The site on this Paraburkholderia protein, a member of the polyketide cyclase / dehydrase and lipid transport family, posed a mixed chemical problem. Charged and hydrophobic side chains lay close together on its strands, flanked by loops and a partly greasy helical surface. A binder had to cover the nonpolar parts without leaving polar groups buried and unpaired.

Target sequence: MVSLYREVPLETDAASAWETLRDSRNLARVFAGVLTDVRVEGDLRTVTFANGSVIEERIVAVDDAHMRVAYAVRGPNFEQHAASMQIVDESGGRCRLVWISDFLPDDRRAMVEPLMDAGCAAAARNLGR

Starting nanobody: QVQLQESGGGLVQPGGSLRLSCIASGRTSSIYQMGWFRQVPGKERTFVSGILNYSGSPYYVNSVKGRFTISRDRAKNTVYLQMNSLKPEDTAVYYCAALDLPFGPPYWGQGTQVTVSS

Backbone model:
Amino acid sequence: MVSLYREVPLETDAASAWETLRDSRNLARVFAGVLTDVRVEGDLRTVTFANGSVIEERIVAVDDAHMRVAYAVRGPNFEQHAASMQIVDESGGRCRLVWISDFLPDDRRAMVEPLMDAGCAAAARNLGR
Amino acid sequence: QVQLQESGGGLVQPGGSLRLSCIASGRTSSIYQMGWFRQVPGKERTFVSGILNYSGSPYYVNSVKGRFTISRDRAKNTVYLQMNSLKPEDTAVYYCAALDLPFGPPYWGQGTQVTVSS
């Protein structure tokens, strides 16, 4: 059982950060340097990484009230996967990104953790402006 | 382990077409993704197109969308790249690649040259 948790301080207000994050068409910009392309068809978003790997993700919920998007990776690489990105408002016109990824089997940690860490760095650069 | 054999490269004029083939052999049942990369001398290999084994869904880099079509024949463990409306900037060595897992090391073919020139 693996649960990965990351927080990223952002140098922008929550409403602006959420407006960007809630639209999956923005992911290639937010995660520039990690992702090279995003395709969105209904509730399916497909991300292409710089090394050519392709991952399909189903958007499970876009929750404006909690500024939270929930998604799951499709396909055979996980027995179970559930993840979310949430903007948490902070006083003073700032916010943070909270990113959670829960999955089985445990050995997928070696794949997911470096990608989340790179994604946190990319989001800090591109979403927190 | 997986072995990949490409074929179908060649010399073609701008606007022409070529069809690349890649036959996979060995432990092919564990393949997650197959596809094509290309390399211009002095540069790194770059993704062109891929197909996911579990869904058959095709993916393309923007510069080839609408011109290239990836497809597969599962019975023959073969992936095809139909390249139409070829441009001089498509000139490269094209490599077939297979992945057992996302972000794992790819299996590579030997490459096939595609040259688009008058």

All structures and outcomes here were predicted by computer, and none was measured. Residues are numbered sequentially along each chain, not by an antibody scheme. Each mutant was built from the working design, the best so far, and compared with it.

## Mutant 1: Y54V

In the binder's CDR2, Y54 hydrogen-bonded to target E56 and rested against the target loop at G75 and P76. Y54V yielded a binder predicted to grip far less firmly. No reliable pose emerged, probably because valine had neither the reach nor the polar tip of tyrosine.

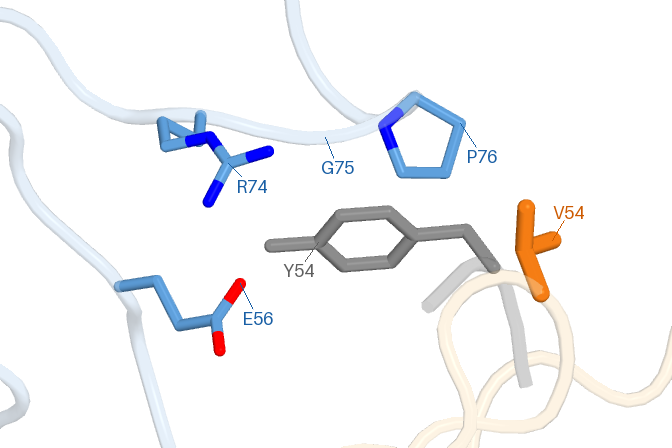
Y54V laid onto the earlier pose near target E56, R74, G75 and P76, with the old side chain gray, the new one orange and target residues blue. Each close-up shows one of several predicted models, with close polar atoms joined by dashes; only those that persist from model to model count as bonds in the text.

## Mutant 2: P102G

P102G removed a CDR3 proline that touched target I55, N77 and M111. Predicted affinity went down sharply. Glycine made a backbone hydrogen bond to target N77 but lost the packing, and binder Y32 lost its bond to the target backbone. Less nonpolar surface and a floppier loop were likely causes.

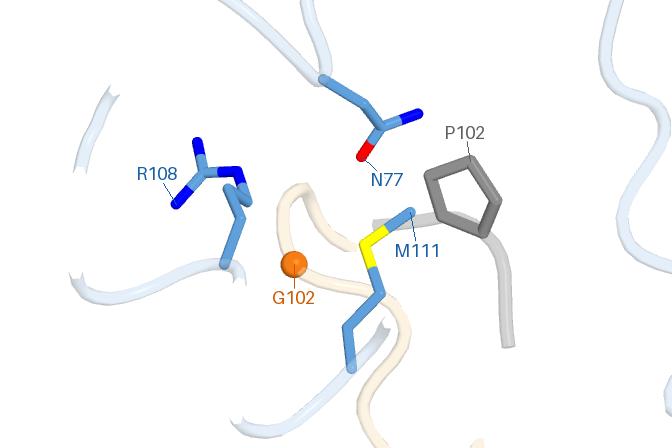
P102G near target N77, R108 and M111, with the old binder laid onto the new pose.

## Mutant 3: Y59T and P102L

Binder Y59 in CDR2 hydrogen-bonded to target R39, T46 and E56, while binder P102 lay against target I55, N77 and M111. For Y59T with P102L, the computed verdict was favorable, and this became the working design.

T59 still bonded to target R39 and touched V54. L102 met target R108, and neighboring binder L101 gained contact with target P76 and a backbone bond to N77, although binder F103 lost some contacts. CDR3 may have settled better overall, but neither edit could be credited alone.

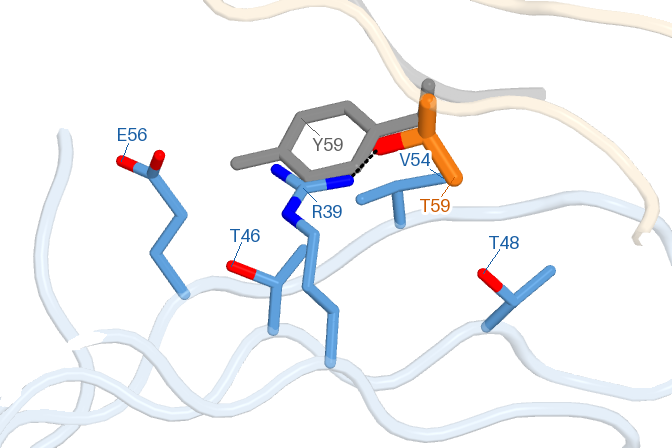
Y59T beside target R39, T46, T48, V54 and E56.

## Mutant 4: L52I and L101I

L52I changed a CDR2 leucine lying on target V54 and E56, and L101I changed the CDR3 contact with target P76 and N77. The modelled grip was much weaker. Both isoleucines kept those contacts, and binder T59 lost its bond to target R39. So little changed that the contacts did not explain the drop.

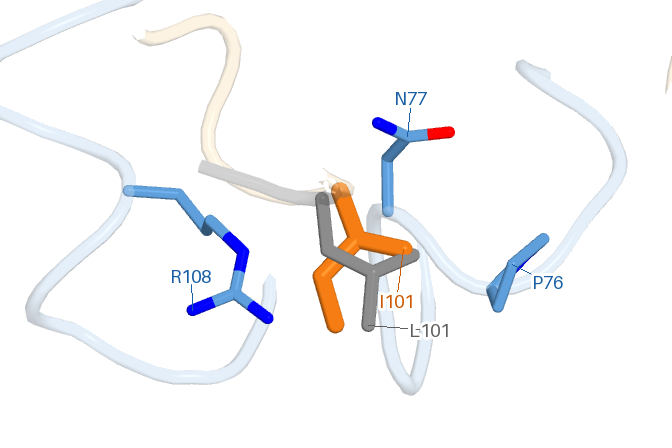
L101I beside target P76, N77 and R108.

## Mutant 5: S57Q and F103Y

S57Q lengthened a CDR2 serine bonded to target E56, and F103Y added a hydroxyl to a CDR3 ring touching target I55 and M111. Predicted affinity fell steeply. Q57 only grazed target R39 and E56, while Y103 kept M111 but lost I55. Glutamine may have been too long, and the hydroxyl unwelcome on a greasy patch.

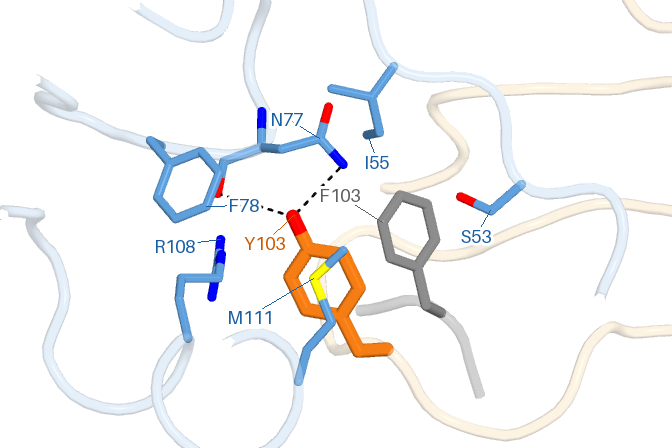
F103Y among target S53, I55, N77, F78, R108 and M111.

## Mutant 6: Y32G and Y54F

Y32G removed a CDR1 tyrosine that bonded to the backbone of target V54 and leaned on P76 and N77. Y54F removed the hydroxyl from the tyrosine bonded to target E56. The computed verdict was strongly unfavorable. The binder could not be placed with confidence, and either loss might have been responsible.

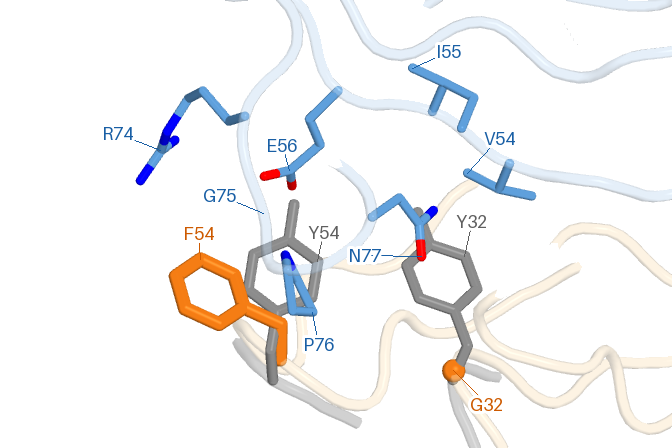
Y54F and Y32G with target V54, I55, E56, R74, G75, P76 and N77.

## Mutant 7: S57Q and L101S

S57Q again replaced the serine bonded to target E56, now alongside L101S, at the leucine touching target P76 and N77. This binder was expected to hold far less firmly. Q57 lay against target E56 without a hydrogen bond, and S101 merely brushed target M111. Both lost attachments plausibly contributed.

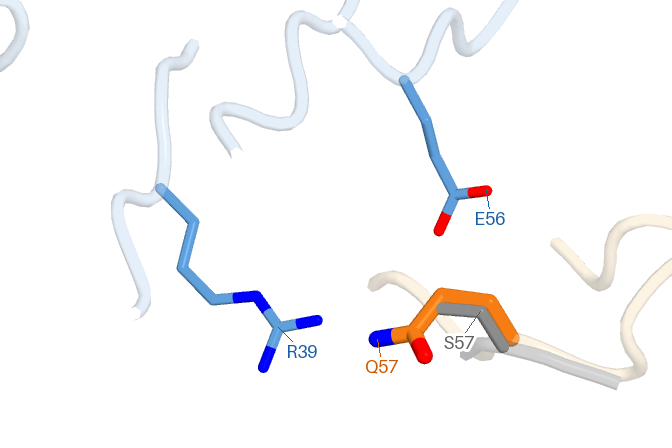
S57Q beside target R39 and E56.

## Mutant 8: Y54S and L102P

Y54S shrank the tyrosine spanning target E56, G75 and P76, while L102P restored proline where leucine had touched target R108. Predicted affinity dropped a long way. P102 regained target I55 and N77, but S54 found no lasting partner. The missing ring was a likely culprit, as with Y54V, though the edits were not separated.

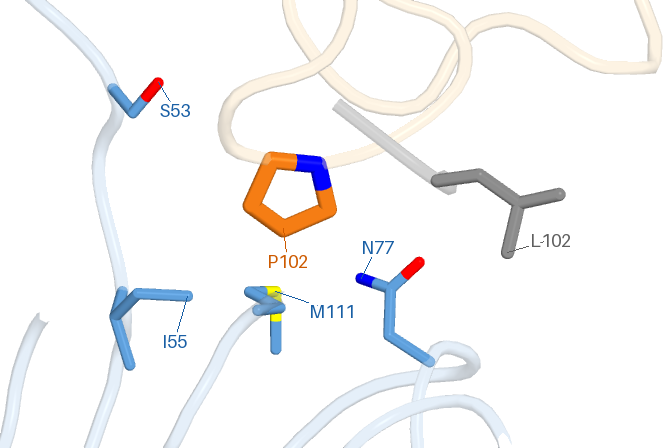
L102P near target S53, I55, N77 and M111, with the old binder laid onto the new pose.

## Mutant 9: Y54H

Y54H put a smaller, more polar ring where tyrosine met target E56, G75 and P76. The modelled result was heavily unfavorable. Histidine kept those contacts, so they offered no explanation. Farther away, binder L101 let go of target P76 and N77, perhaps reflecting a shift in how the binder sat.

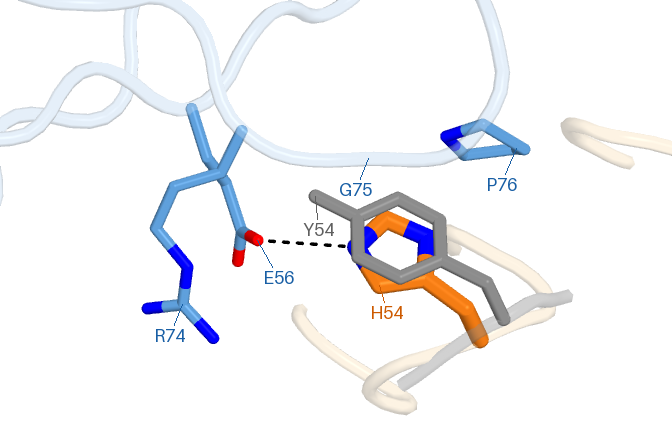
Y54H beside target E56, R74, G75 and P76.

## Mutant 10: Y32H and S57Y

Y32H replaced the tyrosine contacting target V54, P76 and N77, and S57Y enlarged the serine bonded to target E56. Together they gave a far looser predicted grip. H32 bonded to the target's V54 backbone and N77 but no longer packed against the loop. Y57 touched target T46 and E56 without bonding. Each position seemed to have traded away a useful interaction.

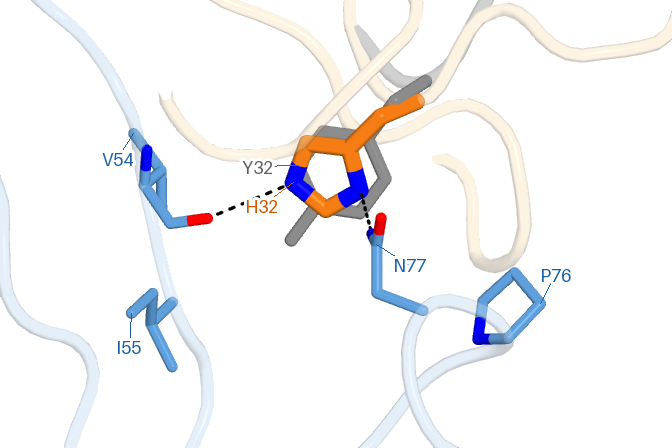
Y32H beside target V54, I55, P76 and N77.

## Mutant 11: Y32W and L99P

Y32W enlarged the ring between target V54, P76 and N77, and L99P replaced a CDR3 leucine touching target S53. Computed affinity plunged, and no dependable pose remained. Tryptophan may have been too bulky, or proline may have distorted CDR3.

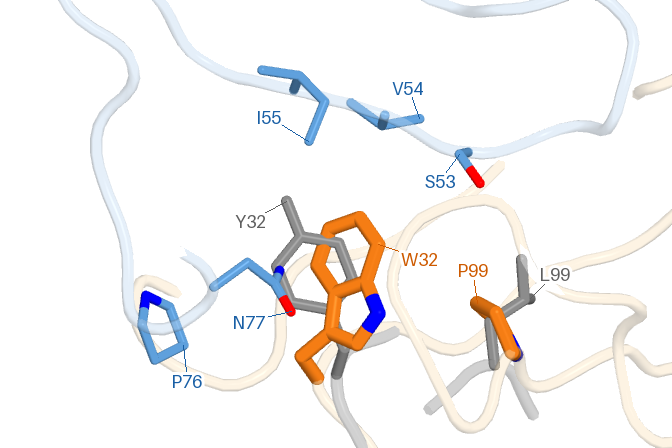
Y32W and L99P with target S53, V54, I55, P76 and N77.

## Mutant 12: L52P and L99I

L52P replaced the leucine covering target V54 and E56, and L99I reshaped the one against target S53. The prediction was very unfavorable. Again the complex had no trustworthy arrangement. Proline, which lacks a backbone NH, might have disrupted the start of CDR2, though L99I could also have mattered.

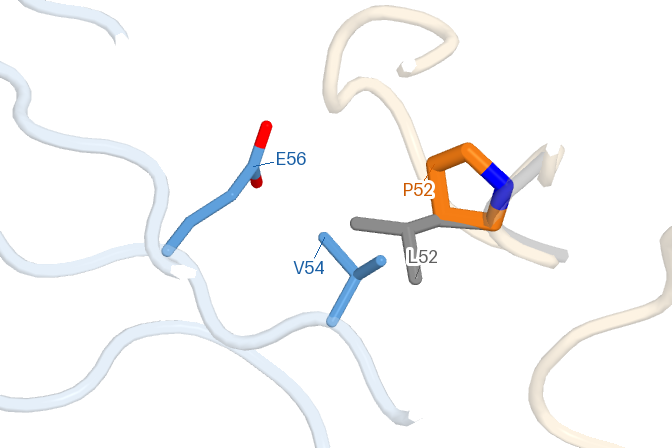
L52P laid onto the earlier pose beside target V54 and E56.

## Mutant 13: T59V

T59V swapped a hydroxyl for a methyl on the residue that bonded to target R39 and touched V54. The binder was predicted to grip about as firmly, and the working design kept threonine. Valine retained the contact with target V54 without the hydrogen bond, suggesting that this bond was dispensable.

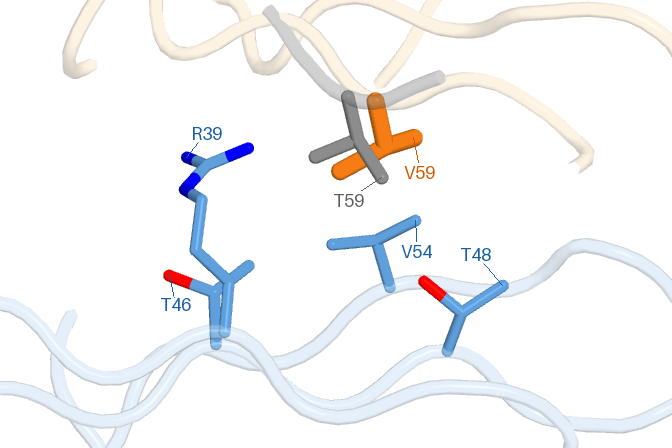
T59V beside target R39, T46, T48 and V54.

## Mutant 14: S57N

S57N put a short amide in place of the serine bonded to target E56. Predicted affinity went up, and the edit joined the working design. N57 hydrogen-bonded to target R39, T46 and E56. Binder S55 also gained a bond to target E56, while binder T59 released target R39.

An amide can both donate and accept hydrogen bonds, which probably suited this cluster of opposite charges. Glutamine had offered the same group without forming those bonds, so length appeared to matter too.

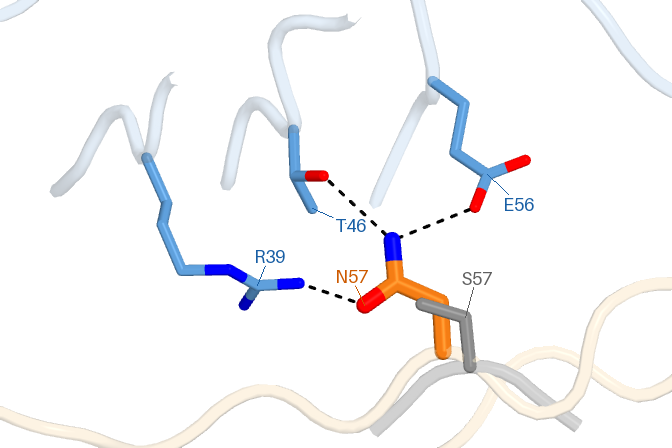
S57N beside target R39, T46 and E56.

## Mutant 15: Y32D

Y32D put a small acid in place of the tyrosine that bonded to the target's V54 backbone and covered P76 and N77. The computed verdict was strongly unfavorable. D32 bonded only to target N77, and binder Q33 lost part of its hold on target G52 and V54. Aspartate was presumably too short and polar to bridge strand and loop.

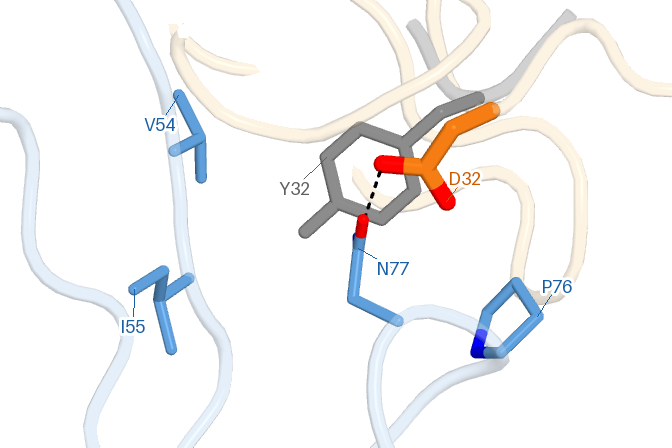
Y32D beside target V54, I55, P76 and N77.

## What the predictions favored

The best design was mutant 14, which carried Y59T, P102L and S57N. It had a confidently modelled interface and was predicted to bind better than the starting nanobody.

Final sequence: QVQLQESGGGLVQPGGSLRLSCIASGRTSSIYQMGWFRQVPGKERTFVSGILNYSGNPTYVNSVKGRFTISRDRAKNTVYLQMNSLKPEDTAVYYCAALDLLFGPPYWGQGTQVTVSS

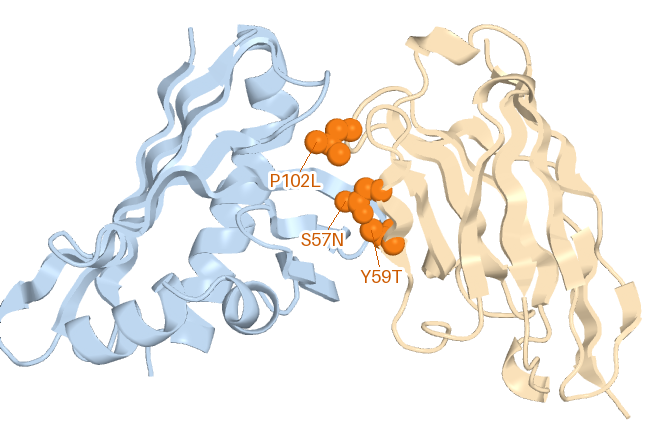
The final complex, with the target pale blue, the binder pale orange and side chains that differ from the start as orange spheres.

The predictions favored tyrosines at binder positions 32 and 54, each pairing a hydrogen bond to the target strand with packing around target P76. Binder position 57 did best with asparagine, facing target R39, T46 and E56. Position 59 accepted either threonine or valine against target V54.

Hydrophobic cover came from binder L52 on target V54, and from binder L102 and F103 around target I55 and M111. Binder Q33 bonded to the target backbone and binder K65 formed a salt bridge with target D37, though neither was edited.

The clearest things to avoid in the binder were smaller residues at 54, aspartate at 32 and glycine at 102. Long or bulky side chains at 57, other replacements for the two tyrosines, and changes at 52, 99, 101 and 103 also fared badly, but only in pairs, which left the blame uncertain. Overall, the predictions favored tyrosine rings on the target's loop, nonpolar side chains toward its helix, and a short amide at its charged cluster.